# Designing a minibinder against a bacterial DUF3168 domain-containing protein

Target sequence: MTLLTDIANRLQADGHGITGTTLFIGRMPDSPDDCIAVYEYTGQAPLFTHDDTAPHIERPRFQIKVRNTSYATGRAAVESIYTGLAAIRNTTLTSAKYLWIMPLQQPFYLRRDDSERVEFAVNFECMKALSS

Starting binder sequence: SQEKDMRKVHIALLHIALSLSRIIDKAEEQAKKDPKKKKENEEIARLSLEGLEHAMVAIYTVEDILIILHKLNN

Backbone model:
């Protein structure tokens, strides 16, 4: 099981989309116009690796993209996702315990495409404990 | 060295975060199992979650310090 599956299941449970229909993992297809995608986001700081005596906590990062034909609707959706995920504390998601999910910045506007659809993004880092 | 000492602080905070997580889980379990002590266990879980939040802030702060110390030593 993967980080992205854990997040996608939570987003669907929170009512943000339906995986395979309006919520996608690792891709954002050209249809539907209004959708959400979850991506891996690299850039973890490697200097925090410790020897074998340190507890096993992973620091995975992910990105949420929101595409919408309406700027206001897209902004509201990414803000709602931000609020919900940023509130996760000590929660077991599908595959693992998440001690903390931290937004790396406020949700931000990315671009408007050739079809006049807008995209927003927000990035997160997790404190993910291996299941025990 | 400062960097070595701060890495020890980092490891200790990671252990504290995991211990607080276990305390929260146990308190929530006990609140379900024992209706007579439900309020007390819910309060333990709430306070332990506040503790976990403080520990996480401390962890991120220590990590910022470790970045600075690494740059100074290299």
């Amino acid at each position: 099981m993967t980080l992205l599956t854990d997040i996608a299941n939570r987003l669907q449970a929170d009512g943000h989309g339906i995986t395979g229909t309006t919520l996608f993992i690792g891709r954002m297809p050209d249809s539907p116009d209004d959708c959400i995608a979850v991506y891996e986001y690299t850039g973890q700081a490697p200097l925090f690796t410790h020897d074998d005596t340190a507890p096993h906590i992973e620091r995975p990062r992910f990105q949420i993209k929101v595409r919408n034909t309406s700027y206001a609707t897209g902004r509201a959706a990414v803000e709602s996702i931000y609020t919900g995920l940023a509130a996760i504390r000590n929660t077991t998601l599908t595959s693992a315990k998440y001690l903390w999910i931290m937004p790396l910045q406020q949700p931000f506007y990315l671009r408007r495409d050739d079809s006049e659809r807008v995209e927003f993004a927000v990035n997160f880092e997790c404190m993910k404990a291996l299941s025990s | 060295s400062q960097e070595k000492d701060m890495r020890k602080v980092h490891i200790a905070l990671l252990h504290i975060a995991l211990s607080l997580s276990r305390i929260i889980d146990k308190a929530e379990e006990q609140a379900k199992k024992d209706p007579k002590k439900k309020k007390e266990n819910e309060e333990i879980a709430r306070l332990s979650l506040e503790g976990l939040e403080h520990a996480m802030v401390a962890i991120y702060t220590v990590e910022d310090i470790l970045i600075i110390l690494h740059k100074l030593n290299n």

All structures and effects on binding described here were computed, and none was tested by experiment.

## Trial 1: Leu52 to Thr, Glu53 to Tyr, Met56 to Ile

These swaps in the binder's second helix lowered predicted affinity relative to the parent, the best design so far. Thr52 lost leucine's packing against target Asn90, while Tyr53 and Ile56 still met target Trp100. The binder also shifted, pulling its Arg7 away from target Leu47 and His50. The starting design remained the parent.

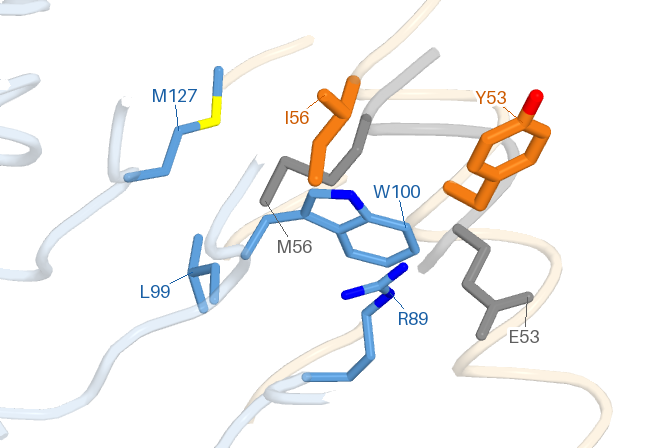
Met56 to Ile and Glu53 to Tyr near target Arg89 and Trp100, with old side chains gray, new ones orange and target residues blue. In every panel, a dashed line is a polar contact in that particular model; the discussion ignores those that don't recur across predictions.

## Trial 2: Leu14 to Glu, Ser21 to Phe

This first-helix variant was expected to be a much weaker binder and was dropped. Leu14 had packed against target Pro55 and Ile57, and Ser21 had hydrogen-bonded to target Asn90. No reliable bound structure emerged, but a charge on that nonpolar patch and the loss of the hydroxyl were both plausible costs.

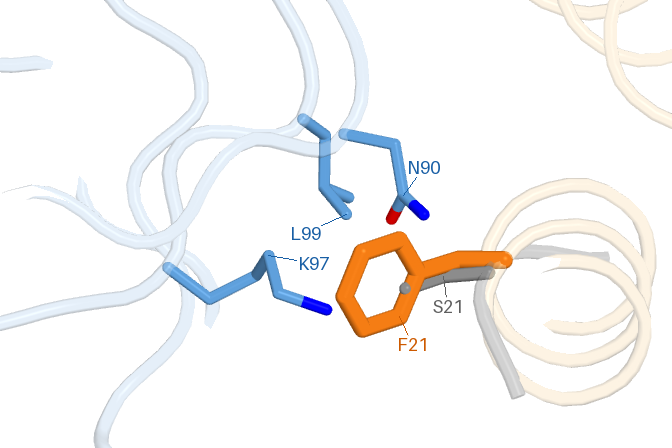
Ser21 to Phe, overlaid on the parent's pose, near target Asn90 and Lys97.

## Trial 3: Ser21 to Tyr, Ile24 to His, Met56 to Ile

The combination was predicted to be neutral, so the parent stayed. Tyr21 kept a backbone hydrogen bond with target Asn90 and reached target Leu99 and Ala129, showing that a ring could be accommodated. His24 also hydrogen-bonded to Asn90, and Ile56 added contact with Leu99. A shift that detached binder Arg7 may have offset these gains.

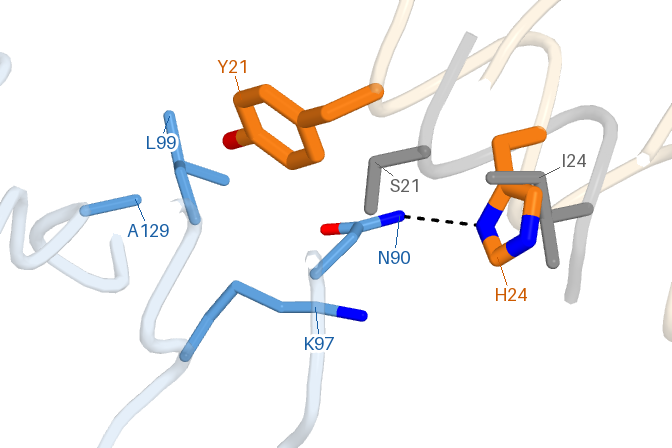
Ser21 to Tyr and Ile24 to His near target Asn90, Leu99 and Ala129.

## Trial 4: Ile59 to Thr, Glu63 to Ala, Leu66 to Thr

Predicted affinity hardly moved, and the swaps were not kept. Ala63 gave up a salt bridge to target Arg59, and positions 63 and 66 both loosened their hold on target Phe48. New packing of binder Thr59 and Ala17 against target Trp100 may have compensated.

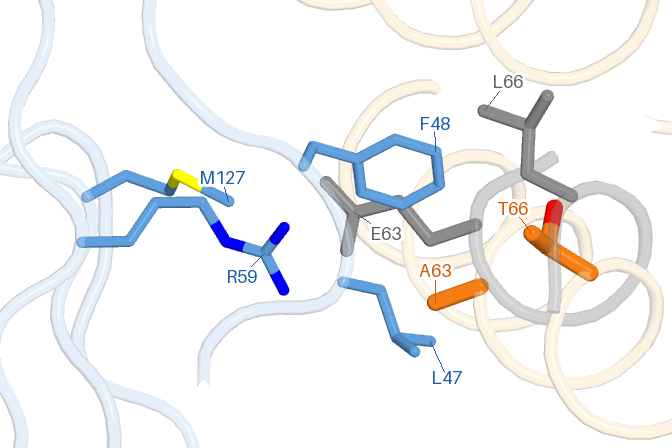
Glu63 to Ala and Leu66 to Thr near target Phe48 and Arg59.

## Trial 5: Arg7 to Gln, Ile11 to Phe

The variant scored below the parent and was discarded. Arg7 had hydrogen-bonded to the backbone of target Leu47, whereas the shorter Gln only grazed target His50. Phe11 spread farther along the target loop than isoleucine had, adding Thr53 and Pro55, but this did not rescue the pair.

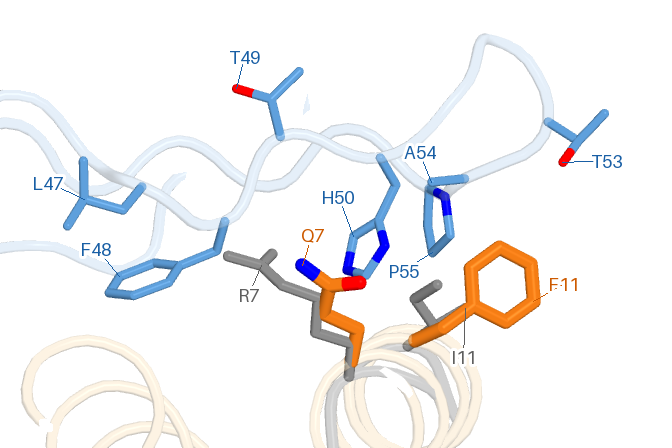
Ile11 to Phe and Arg7 to Gln beside target Leu47, His50 and Pro55.

## Trial 6: Arg7 to Ala, Leu18 to Met, Glu63 to Lys

Together these swaps were predicted to be deleterious and were rejected. Ala7 made no lasting contact, while Met18 kept target Pro55 and Ile57 and added Ala129. Lys63 traded the salt bridge to target Arg59 for one to Glu125, but lay near target Arg61, where like charges could repel.

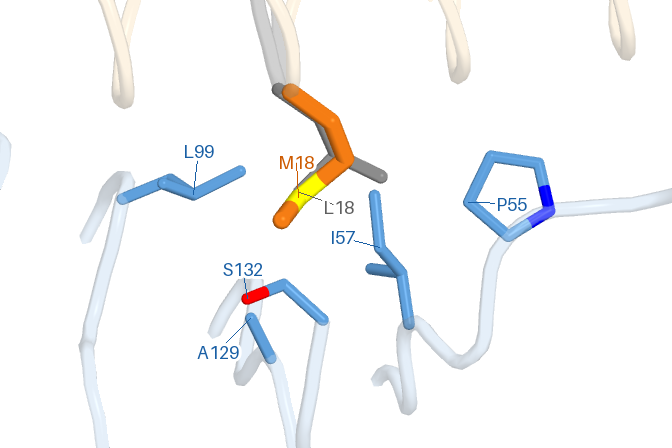
Leu18 to Met near target Pro55, Ile57 and Ala129.

## Trial 7: Ser21 to Asn, His70 to Gly

Predicted affinity fell sharply, leaving the parent in place. His70 had packed against target Leu47, which glycine had no side chain to reach. Asparagine may also have failed to reproduce serine's hydrogen bond to target Asn90, although no dependable model of the complex was obtained.

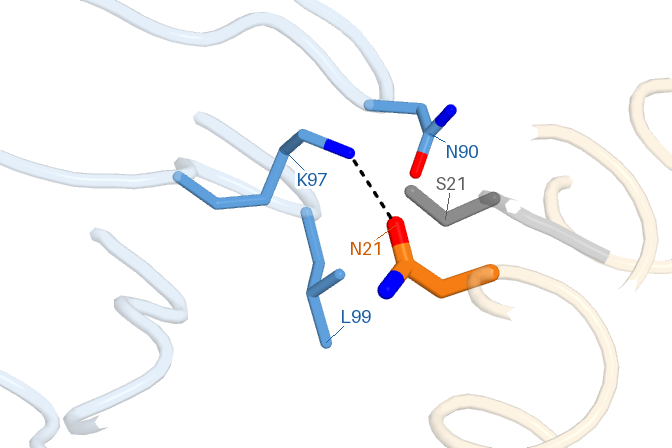
Ser21 to Asn near target Asn90 and Lys97.

## Trial 8: Arg7 to Ser, His10 to Asn, Ile11 to Val

This design was expected to be a weaker binder and was set aside. All three original residues had packed against target His50, and His10 had also hydrogen-bonded to it. Their smaller replacements only brushed the loop. The binder shifted and its Leu14 left target Pro55, suggesting that the trimming had disturbed neighboring packing too.

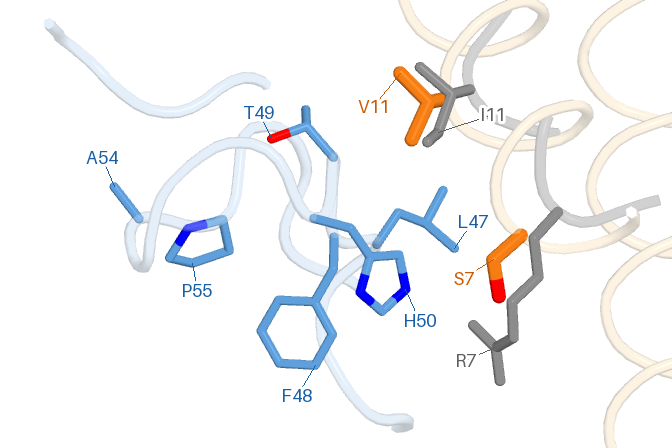
Ile11 to Val and Arg7 to Ser beside target Leu47, Phe48 and His50.

## Trial 9: Leu14 to Met, Asp25 to Glu, Glu63 to Leu

The variant scored far below the parent and was not kept. Met14 retained target Pro55 and Ile57. Glu25 preserved the salt bridge to target Lys97 but lost aspartate's hydrogen bond to Asn90, perhaps because it was longer. Leu63 lost contact with target Phe48 and set a nonpolar group against target Arg59.

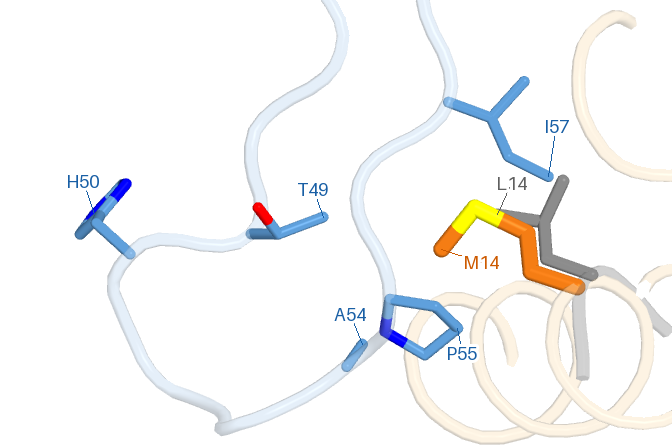
Leu14 to Met near target Pro55 and Ile57.

## Trial 10: Leu49 to Phe, Glu53 to Tyr, Ile67 to Asn

Predicted affinity fell, and the parent was retained. Phe49 packed more fully against target Arg89 and Asn90, and Tyr53 stayed on target Trp100. However, polar Asn67 largely surrendered isoleucine's contact with target Phe48, and Tyr53 removed a negative charge near Arg89. Either could have contributed.

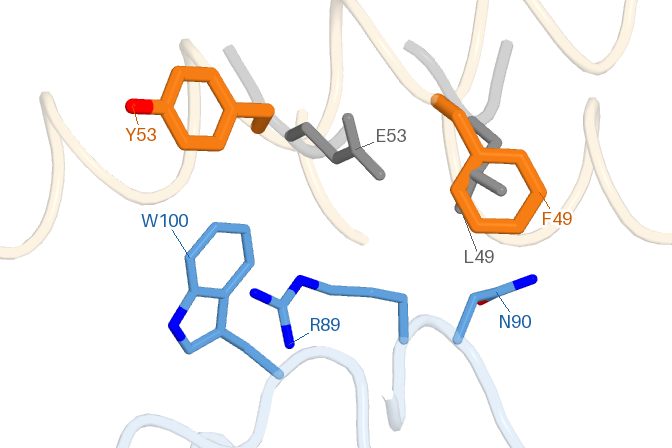
Leu49 to Phe and Glu53 to Tyr near target Arg89, Asn90 and Trp100.

## Trial 11: Leu18 to Ile, Ser21 to Thr

These conservative swaps were predicted to be strongly deleterious and were dropped. Ile18 still met target Pro55 and Ile57, while Thr21 packed against target Asn90 and Leu99 without serine's hydrogen bond. Both new residues branch next to the backbone, which helices tend to disfavor, but the contacts did not fully explain so large a decline.

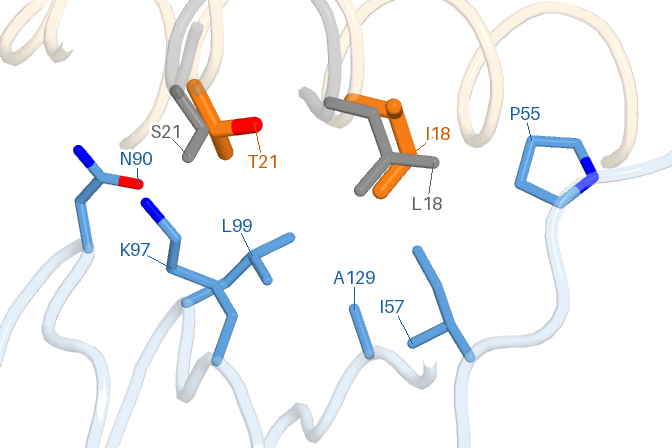
Leu18 to Ile and Ser21 to Thr near target Pro55, Ile57 and Asn90.

## Trial 12: Ser21 to Phe, Ile67 to Tyr

A much weaker binder was expected from this pair, and it was rejected. The swaps replaced the hydroxyl bonded to target Asn90 and the compact side chain against target Phe48. No trustworthy pose was found. Bulk at position 21 was an incomplete explanation, since tyrosine had been tolerated there in trial 3.

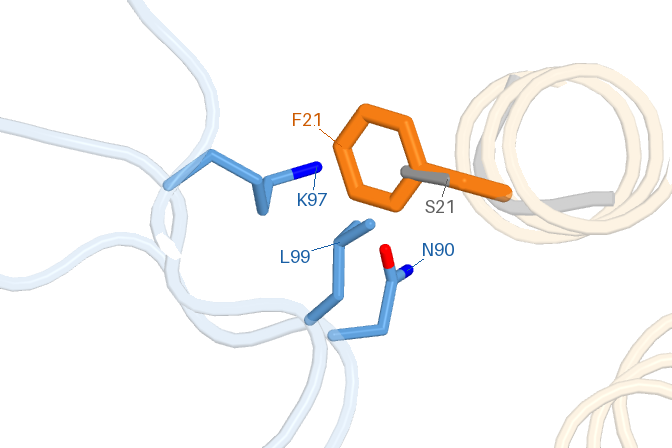
Ser21 to Phe, superimposed on the parent's pose, near target Asn90 and Leu99.

## Trial 13: His15 to Asn, Met56 to Arg

Predicted affinity rose, and this design became the parent. Asn15 kept contact with target Pro55. Arg56 stayed on target Trp100 and exchanged Met127 for Met102, despite approaching the like charge of target Arg89. Binder Leu52 and Ile59 now also packed against Trp100, and Tyr60 hydrogen-bonded to it. Fuller engagement of that ring may have outweighed the loss of binder Arg7's contacts, though neither swap was tested alone.

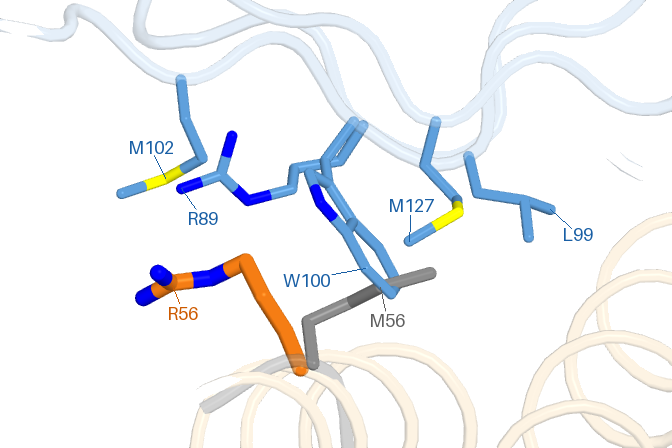
Met56 to Arg near target Arg89, Trp100 and Met102.

## Trial 14: Ile24 to Tyr, Leu52 to Tyr, Arg56 to Met

The variant scored far below the new parent and was discarded. Ile24 had packed against target Asn90, and Leu52 and Arg56 against target Trp100. Methionine had fitted in the starting design, so crowding by the tyrosines was plausible, but no reliable complex was available to check this.

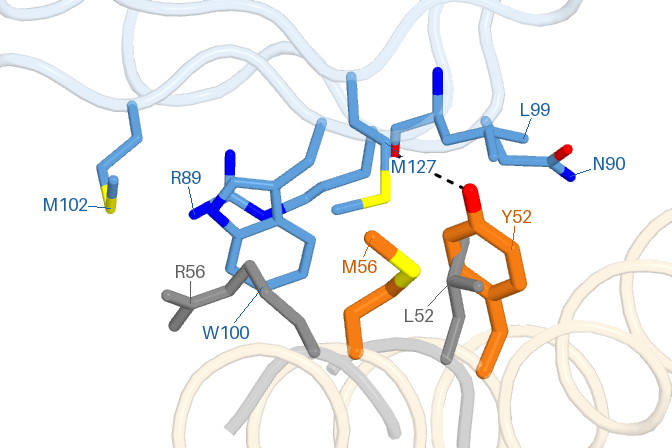
Arg56 to Met and Leu52 to Tyr near target Asn90 and Trp100.

## Trial 15: Leu18 to Phe, Glu63 to Met

Predicted affinity fell steeply, so the parent stood. Phe18 extended leucine's contacts from target Pro55 and Ile57 to Leu99 and Ala129, though more contact need not mean a better fit. Met63 replaced the salt bridge to target Arg59 with packing. Since alanine had been tolerated in trial 4, a large nonpolar neighbor for that charge may have mattered more than the missing bridge.

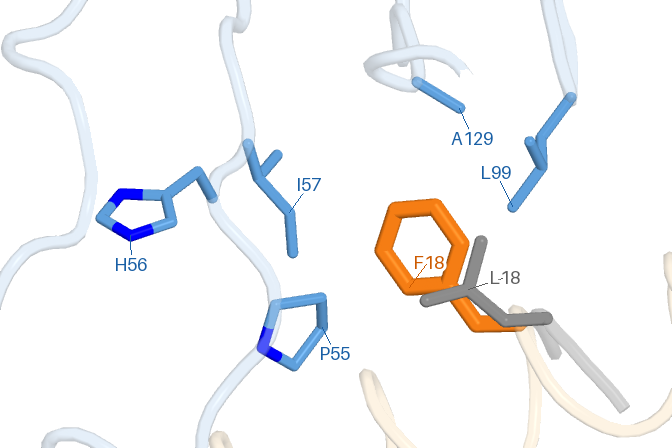
Leu18 to Phe near target Pro55, Ile57, Leu99 and Ala129.

## Trial 16: Ile11 to Asn, Glu43 to Lys, Glu53 to Asp

These swaps were predicted to be beneficial, and all were carried into the next parent. Position 11 moved from target Ala54 to Pro55, Asp53 kept glutamate's salt bridge to target Arg89, and position 43 stayed out of contact. Binder Arg56 no longer lay close to Arg89, binder Leu49 packed against it, and binder Leu66 and Ile67 regained target Phe48. Less repulsion and better packing probably helped, but no single swap could be credited.

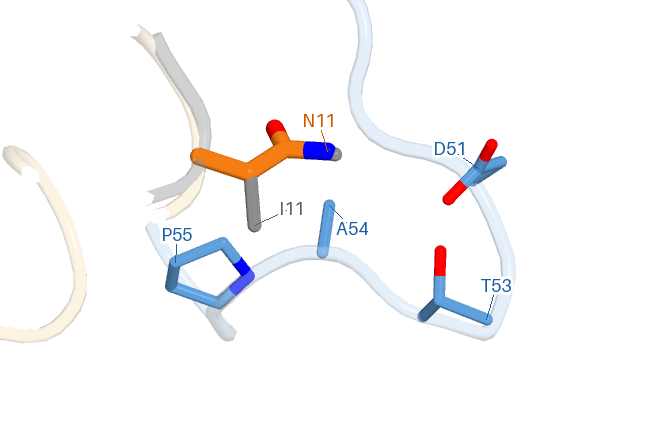
Ile11 to Asn near target Ala54 and Pro55.

## Trial 17: Ala17 to Gln, Ile59 to Thr, Leu66 to Met

The result was expected to be a weaker binder and was not adopted. Gln17 gained a hydrogen bond to target Trp100, and Met66 stayed on target Phe48. However, Thr59 lost isoleucine's packing against Trp100, as did binder Leu52, and binder Tyr60 lost its hydrogen bond. The new bond apparently came at the expense of the existing cluster.

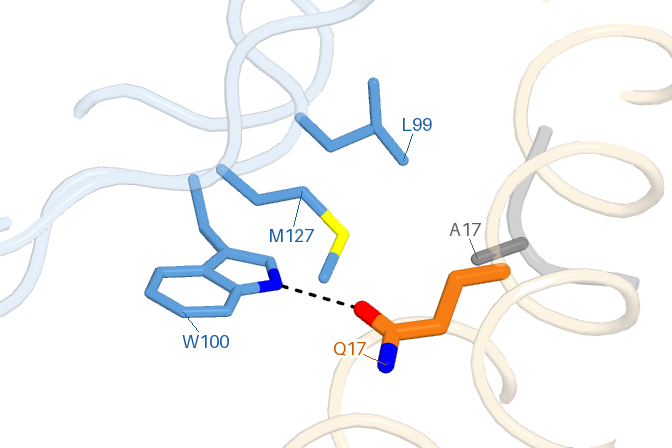
Ala17 to Gln near target Trp100 and Met127.

## Trial 18: Leu18 to Ile, Asp25 to Gln, Arg56 to Leu

This combination was predicted to be highly deleterious and was dropped. Ile18 lost most of leucine's packing, and the binder shifted, taking its Leu14 off target Pro55 and Ile57. Uncharged Gln25 reduced the salt bridge with target Lys97 to a hydrogen bond and let go of Asn90. Leu56 added target Leu99 and Met127, evidently too little compensation.

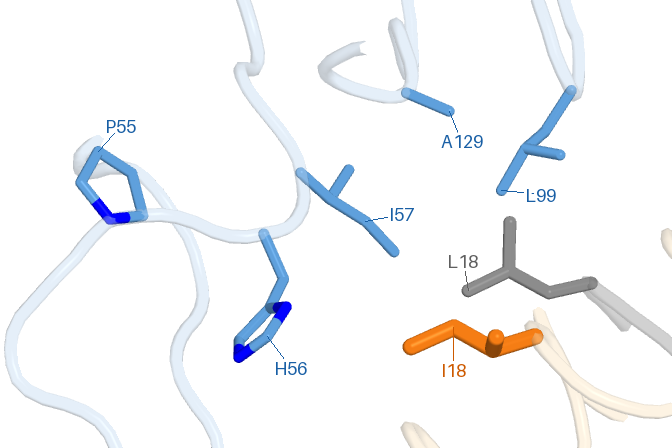
Leu18 to Ile near target Pro55, Ile57 and Ala129.

## Trial 19: Asn15 to His, Ala17 to Arg, Arg56 to Tyr

The variant scored far below the parent and was rejected. Asn15 had rested on target Pro55, Ala17 had grazed target Leu99, and Arg56 had packed against target Trp100. Histidine had fitted at position 15 originally, which cast suspicion on the other swaps, but without a credible pose the cause remained uncertain.

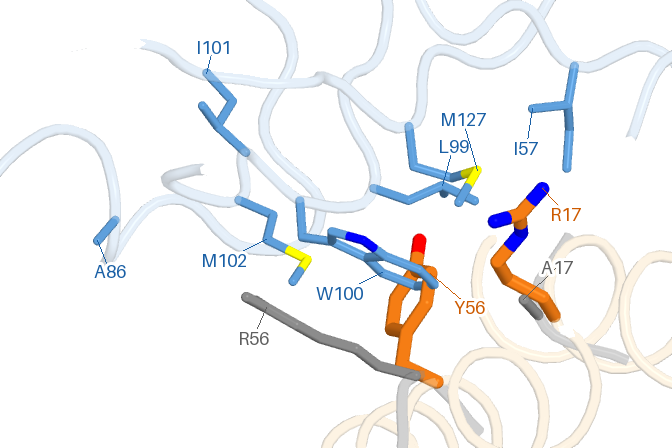
Arg56 to Tyr and Ala17 to Arg, overlaid on the parent's pose, near target Leu99 and Trp100.

## The final design

The best design came from trial 16 and carried Ile11 to Asn, His15 to Asn, Glu43 to Lys, Glu53 to Asp and Met56 to Arg. It was expected to be a much stronger binder than the starting design, and its interface was modeled with confidence.

Final binder sequence: SQEKDMRKVHNALLNIALSLSRIIDKAEEQAKKDPKKKKENEKIARLSLEGLDHARVAIYTVEDILIILHKLNN

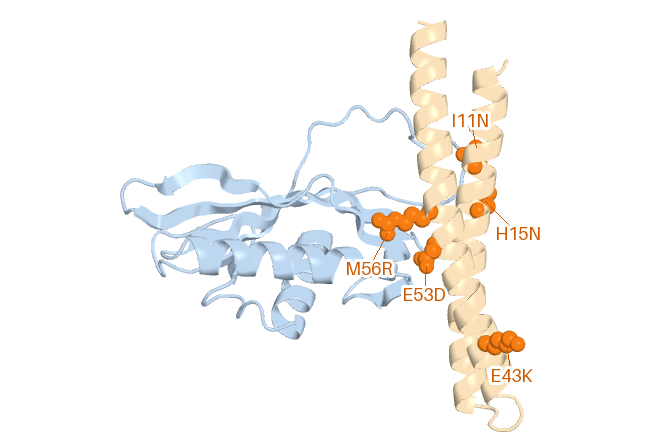
The final complex, with the target pale blue, the binder pale orange and the changed side chains as orange spheres.

## What this target wants from a binder

Because swaps were always combined, these preferences are inferences. On the first helix, the predictions favored leucines at 14 and 18 against target Pro55 and Ile57, with polar asparagines at 11 and 15 alongside. They favored Ser21 and Asp25 for hydrogen bonds to target Asn90, with Asp25 also pairing with Lys97. Arg7 bonded to the backbone of target Leu47, and every variant replacing it scored lower, although its contacts came and went.

On the second helix, the predictions favored surrounding target Trp100 with Leu52, Arg56, Ile59 and Tyr60. Acidic residues at 53 and 63 suited target Arg89 and Arg59, while nonpolar Leu66 and Ile67 covered target Phe48.

The predictions argued against replacing Leu14, Leu18 or Asp25 even with close relatives, enlarging Ala17, or placing a basic or large nonpolar residue at 63. Position 21 was unreliable, with only tyrosine appearing in a neutral variant. Added contacts were often outweighed when established ones were lost.